Researcher: The target is FlgB, a rod protein of the flagellar basal body, from Planctomycetota. Where does our 63-residue minibinder sit on it?

Target: MLSPTNARQPGESMGEWTTRLIESRTTHAVELAARFAEERQRVLAENVANIDTPDHHSRTLDAASFQKSLSRALHAARERGSARVELQGNSQARTDPHGRLRVDPGREPAPNVLFHDGTNARLDALLSDASQNSLTYNVATQLLKNRFDGLLNAIRGRVS

Starting binder: MNELEREIDQILESAKRQFDEELDENPSISPELKRRLKKIFAQYLEDVKTLFGVIAKEVEADE

Predicted complex (target, then binder):
């Protein structure tokens, strides 16, 4: 995050301050989505690696639950006038005091079941989830890159 | 449509175009399989759009 404070700065108009808050909040939200997708990819890869491991309990990071907690956190940040997004009410995904994502993947209560006919369906579902998750990561990183490039252009315009 | 929504749409449209073009350039894939793969990928794009739409909705609410 390139904006170090939520507080309105000396000489900053109300409109400038509001715009800076919204841009920082947006960047933080996209960063959290990128980190969640990154961590979820690791969990999905572990599940694939253990697809035929007897008595193994798969781990999960639930994308729908993350989406809901992100929505609530964004709404709450807007009501507080804060640039910081704070994930609440999600045991699998929280924000630490520095605004960084912390995950605690859920544990499937039933262990893996060894079926020839069931293993292929589970593998297909895991690979589908991994593909969708990879796309999520790519979109998030592209959005972050666009914001970084915009900042660099503003700096270069000032120096030239 | 706010700037973030336009940005998301542009990224997803580019991804869709690239995927569709790569499929269409491969003569070994049947037209039926091409259609099915395009439909699956379009579904992934819609799901991803929903996640980032959460963020874009809050930007719109600030306007």
């Amino acid at each position: 995050m390139l904006s170090p404070t939520n507080a309105r700065q000396p000489g900053e108009s109300m409109g400038e301050w509001t715009t800076r808050l919204i841009e920082s909040r947006t960047t933080h939200a996209v960063e959290l989505a990128a980190r969640f997708a990154e961590e979820r990819q690791r969990v999905l890869a572990e599940n694939v690696a253990n697809i035929d491991t007897p008595d193994h309990h798969s781990r999960t990071l639930d994308a729908a639950s993350f989406q809901k907690s992100l929505s609530r956190a964004l709404h709450a940040a807007r009501e507080r006038g804060s640039a910081r997004v704070e994930l609440q009410g999600n045991s699998q995904a929280r924000t630490d005091p520095h605004g960084r994502l912390r995950v605690d993947p859920g544990r499937e209560p039933a262990p893996n079941v060894l079926f020839h006919d069931g293993t292929n369906a589970r593998l297909d579902a895991l690979l589908s989830d991994a593909s969708q998750n990879s796309l999520t990561y790519n979109v998030a990183t592209q959005l972050l890159k666009n914001r970084f490039d915009g900042l660099l252009n503003a700096i270069r315009g000032r120096v030239s | 449509m706010n700037e973030l929504e336009r940005e998301i749409d542009q990224i997803l449209e580019s991804a869709k175009r690239q995927f569709d073009e790569e499929l269409d350039e491969n003569p070994s894939i049947s037209p039926e399989l091409k259609r099915r793969l395009k439909k699956i990928f379009a579904q992934y794009l819609e799901d991803v759009k929903t996640l980032f739409g959460v963020i874009a909705k809050e930007v719109e609410a600030d306007e």

Modeller: On a helical surface. The binder's first helix lies by the target's V139 to R147. Its second runs from the target's S128 and Q132, across nonpolar residues such as L135 and L70, to R25 and R78. All structures and outcomes here are computed, with no measured affinities behind them. Each mutant is compared with the template, the best design so far.

Researcher: What about I to L at position 11, E to M at 58 and D to E at 62?

Modeller: That mutant is expected to be a much weaker binder, with no reliable placement on the target. In the template, I11 rests against the target's V139, Q142 and L143, while E58 and D62 form salt bridges with its R78. Methionine cannot supply that charge, but any of the mutations could be responsible.

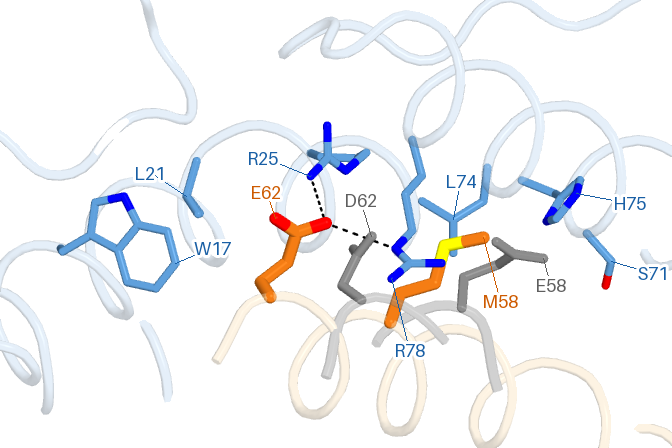
E to M at 58 and D to E at 62 near the target's R25 and R78, with old side chains gray, new ones orange and target residues blue. Here and below, any dashes link polar atoms that lie close in one sampled model; a bond that most other predictions lack is treated as absent in the text.

Researcher: D to N at position 47 and E to D at 58?

Modeller: This is expected to be a stronger binder, and it becomes the template. N47 keeps the hydrogen bond to the target's Q132. The shorter D58 gives up the target's H75 but pairs with R25 as well as R78. That may help, though neither mutation is tested alone.

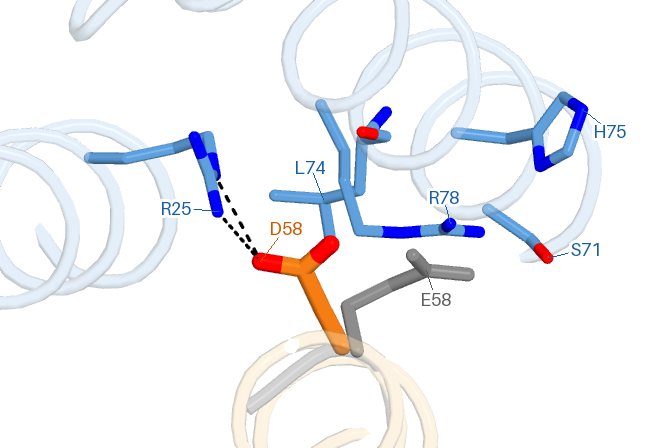
E to D at 58 beside the target's R25, H75 and R78.

Researcher: L to Y at position 45, N to H at 47 and L to N at 51?

Modeller: We expect a far weaker binder. H47 still bonds to the target's Q132, but Y45 only grazes its L135, and polar N51 loses leucine's contact with its F66. Poorer nonpolar packing is a plausible cause.

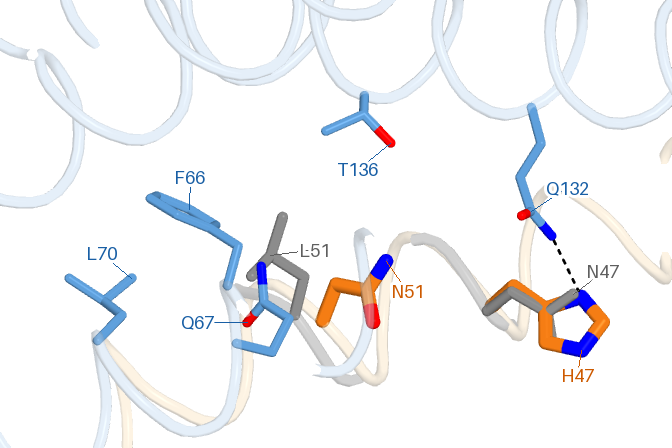
L to N at 51 and N to H at 47, with the target's F66, Q67 and Q132.

Researcher: L to P at position 4 and D to G at 58?

Modeller: A much weaker binder is expected, and no dependable pose emerges. L4 has little contact to lose, but glycine removes the salt bridges to the target's R25 and R78. Both proline and glycine also tend to destabilize helices.

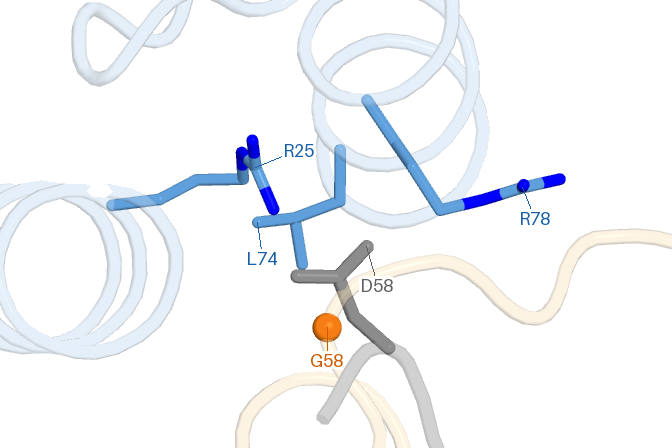
D to G at 58, with the target's R25, L74 and R78.

Researcher: V to H at position 48 alone?

Modeller: It is expected to be a far weaker binder, with no trustworthy pose. V48 nestles among the target's L135, T136 and V139, where a larger, polar ring probably cannot fit.

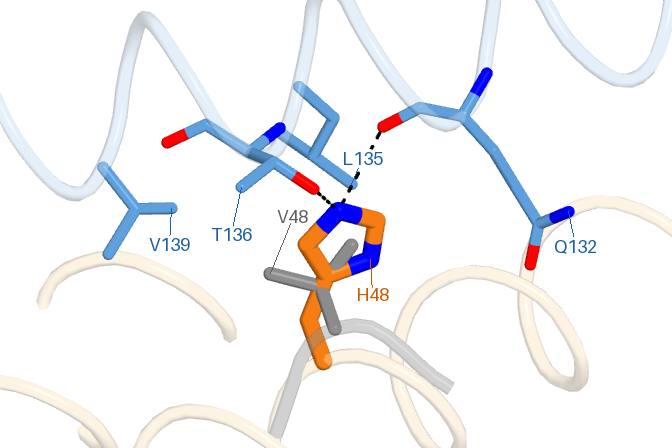
V to H at 48 among the target's L135, T136 and V139.

Researcher: Y to H at position 44, T to N at 50 and L to F at 51?

Modeller: These give what is expected to be a stronger binder, and all carry forward. H44 keeps tyrosine's hydrogen bond to the target's S128. N50 makes a backbone hydrogen bond with its Q67, which threonine hardly reaches. F51 keeps the target's F66 and Q67 and adds A33 and T136, suggesting that the ring fills spare room. The credit cannot be divided among them.

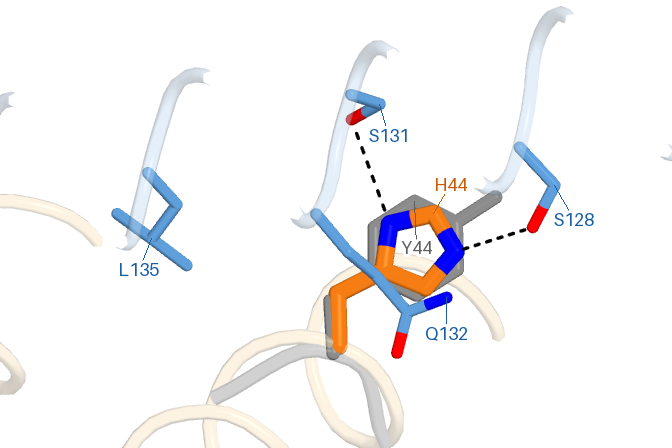
Y to H at 44 near the target's S128, S131 and Q132.

Researcher: I to D at position 11, I to L at 55 and V to R at 59?

Modeller: The mutant is expected to be a much weaker binder, and it docks differently. D11 leaves the target's V139 and L143 for its R25 and R78. L55 moves from the patch around the target's A29 and V30 to Q67, and R59 trades I22 for a spot near the like-charged K68. Putting charges at nonpolar contacts probably undoes the original arrangement.

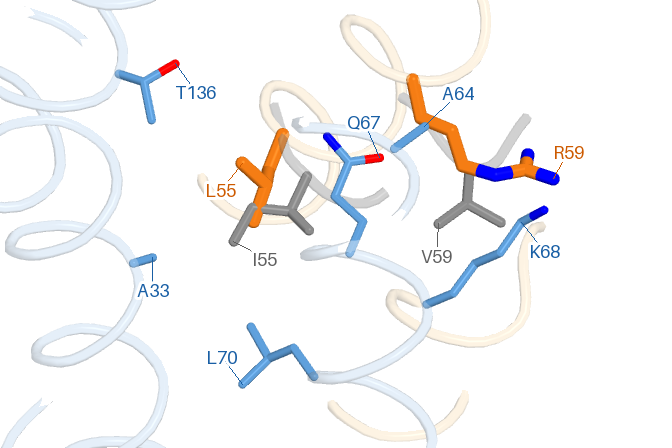
I to L at 55 and V to R at 59 near the target's Q67 and K68, with the old binder laid onto the new pose.

Researcher: A to M at position 15?

Modeller: It is expected to be an equally good binder, more or less, so the template stays. Alanine just brushes the target's L135, whereas methionine reaches its N138 and V139. Added contact need not bring a gain.

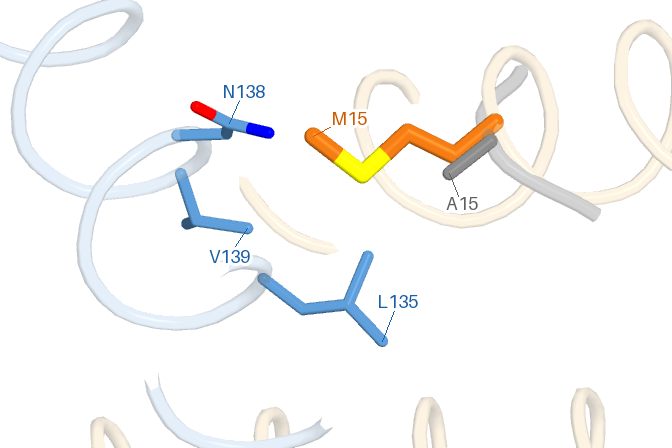
A to M at 15, with the target's L135, N138 and V139.

Researcher: H to L at position 44 and I to Q at 55?

Modeller: Here we expect a far weaker binder. L44 touches the target's L135 but cannot hydrogen bond to S128. Q55 keeps the target's L70 and L74 but loses A29 and V30. Each side chain seems mismatched, one nonpolar at a polar spot and the other the reverse.

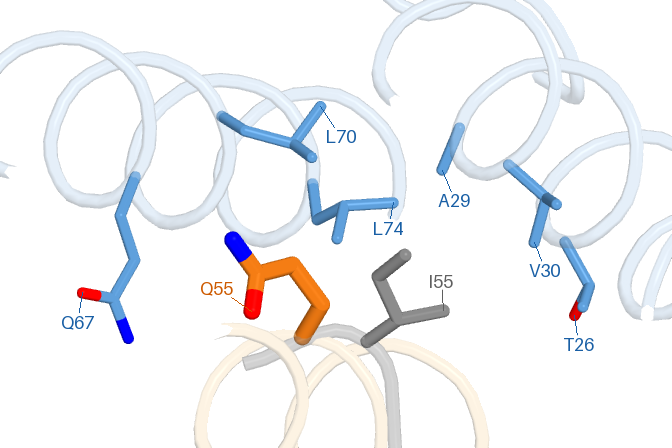
I to Q at 55 by the target's A29, V30, L70 and L74.

Researcher: N to D at position 50 and D to E at 58?

Modeller: The mutant is expected to be a comparable binder and is not kept. D50 retains the backbone bond with the target's Q67. E58 regains its H75 and keeps R78 but loses R25. Either acid seems workable at 58, which cautions against crediting aspartate alone for the earlier gain.

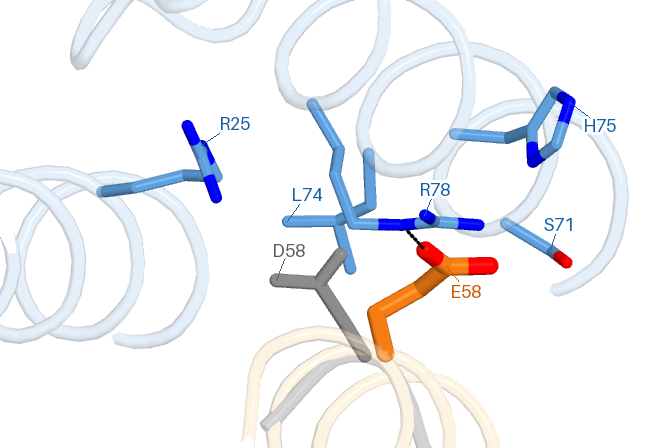
D to E at 58 near the target's R25, H75 and R78.

Researcher: L to Q at position 4, E to L at 7 and I to E at 11?

Modeller: A far weaker binder is expected. All three positions lose contact with the target's L143. L7 also forfeits the hydrogen bond to its N146 and the salt bridge to R147, while E11 keeps only Q142. The first helix probably loses much of its grip.

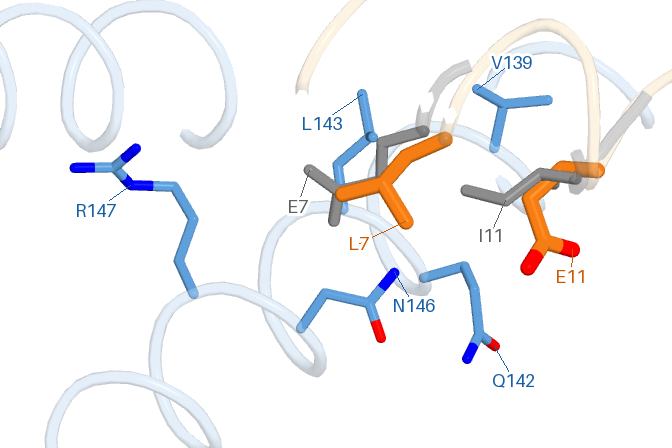
I to E at 11 and E to L at 7, with the target's V139, L143, N146 and R147.

Researcher: E to D at position 7 and A to K at 61?

Modeller: This should be about as strong a binder as the template, which is expected to bind similarly and stays in place. The shorter D7 scarcely reaches the target's L143 and N146 and loses the R147 salt bridge. K61 lies against its R78, as alanine does. E7's polar bonds therefore look dispensable, unless lysine compensates.

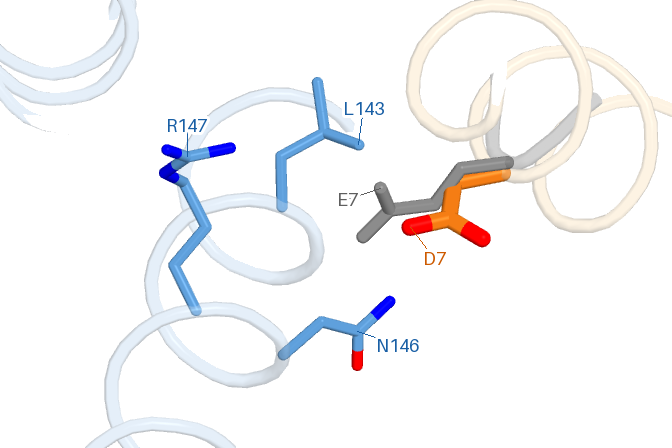
E to D at 7 beside the target's L143, N146 and R147.

Researcher: V to W at position 54 and I to Y at 55?

Modeller: That is expected to be a much weaker binder. W54 keeps valine's contacts and spreads onto the target's A29 and L74, but Y55 leaves isoleucine's patch and touches only T26. The binder's D62 also loses the target's I22 and R25. Adjacent large rings may crowd this end.

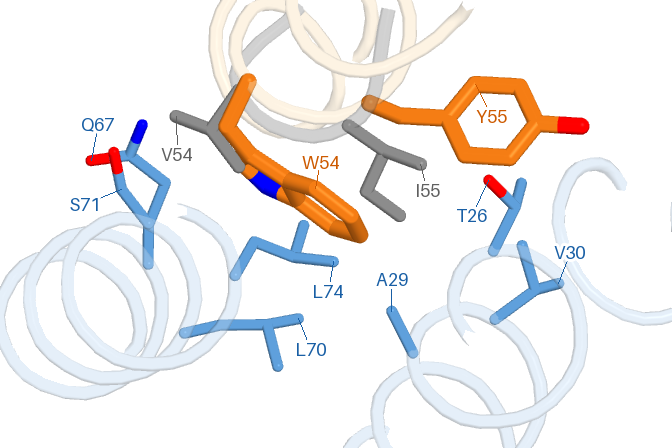
V to W at 54 and I to Y at 55, with the target's T26, A29, L70 and L74.

Researcher: D to S at position 62?

Modeller: It is expected to be a stronger binder and becomes the template. Serine stays against the target's I22 and replaces the salt bridges to R25 and R78 with a hydrogen bond to R25. The binder's I55 also gains the target's T26. With D58 already pairing with those arginines, a small neutral neighbour may fit better than another acid.

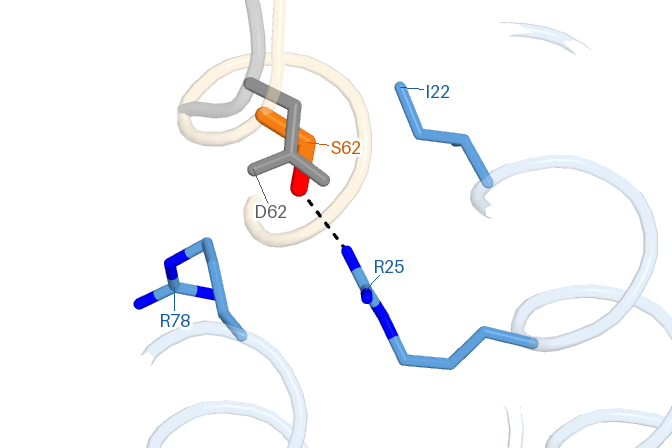
D to S at 62 among the target's I22, R25 and R78.

Researcher: L to Q at position 4 and N to D at 50?

Modeller: We expect a weaker binder. Q4 exchanges packing on the target's L143 for a hydrogen bond to R147, and the binder's I55 loses the target's T26. D50 keeps its backbone bond with the target's Q67 and appeared earlier in a neutral mutant, so position 4 is the likelier cause.

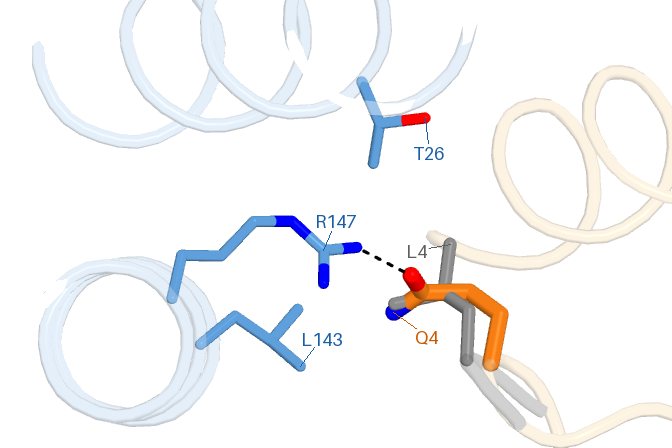
L to Q at 4, with the target's T26, L143 and R147.

Researcher: V to T at position 59?

Modeller: The mutant is expected to be a weaker binder. Threonine still touches the target's I22, but the binder's S62 loses I22 and R25, and its I55 loses T26. Replacing a methyl with a hydroxyl may unsettle the end of the helix.

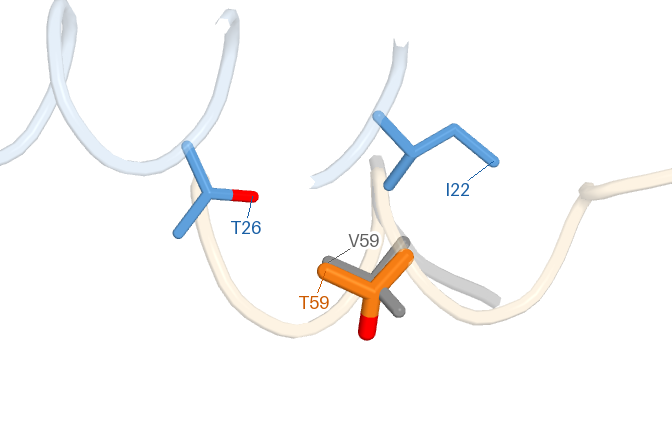
V to T at 59 near the target's I22 and T26.

Researcher: Which design is best overall?

Modeller: The one carrying H44, N47, N50, F51, D58 and S62. It is expected to be a far stronger binder than the start, with a confidently modelled interface.

Its sequence: MNELEREIDQILESAKRQFDEELDENPSISPELKRRLKKIFAQHLENVKNFFGVIAKDVEASE

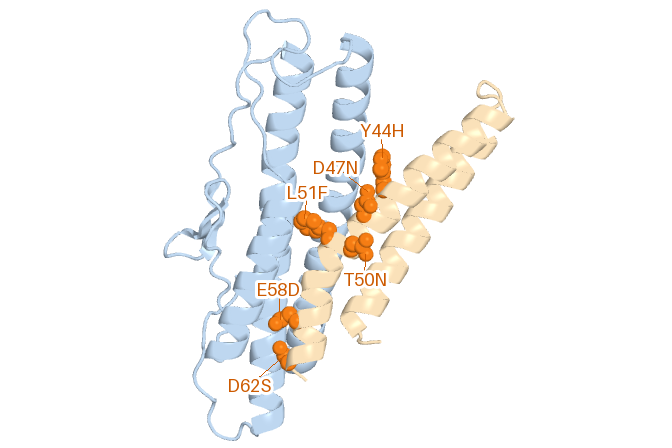
The final complex, with the target pale blue, the binder pale orange and side chains that differ from the start as orange spheres.

Researcher: What does this target want from a binder?

Modeller: The predictions favor a nonpolar core with well-fitted side chains. The binder's L4, I8 and I11 cover the target's L143, and F41 and L45 its L135. Small V48 and aromatic F51 and F52 surround the target's T136, while V54, I55 and V59 carry the packing from its L70 to I22.

At the edges, they favor hydrogen-bonding side chains at 44 and 47 for the target's S128 and Q132, an acid at 58 for its arginines, and small, neutral serine at 62. Positions 15, 50 and 61 appear more forgiving.

They disfavor histidine at 48 and threonine at 59. Less certainly, since those mutations come in groups, they argue against polar or charged residues at 4, 11, 51 and 55, large rings together at 54 and 55, and proline or glycine within the helices.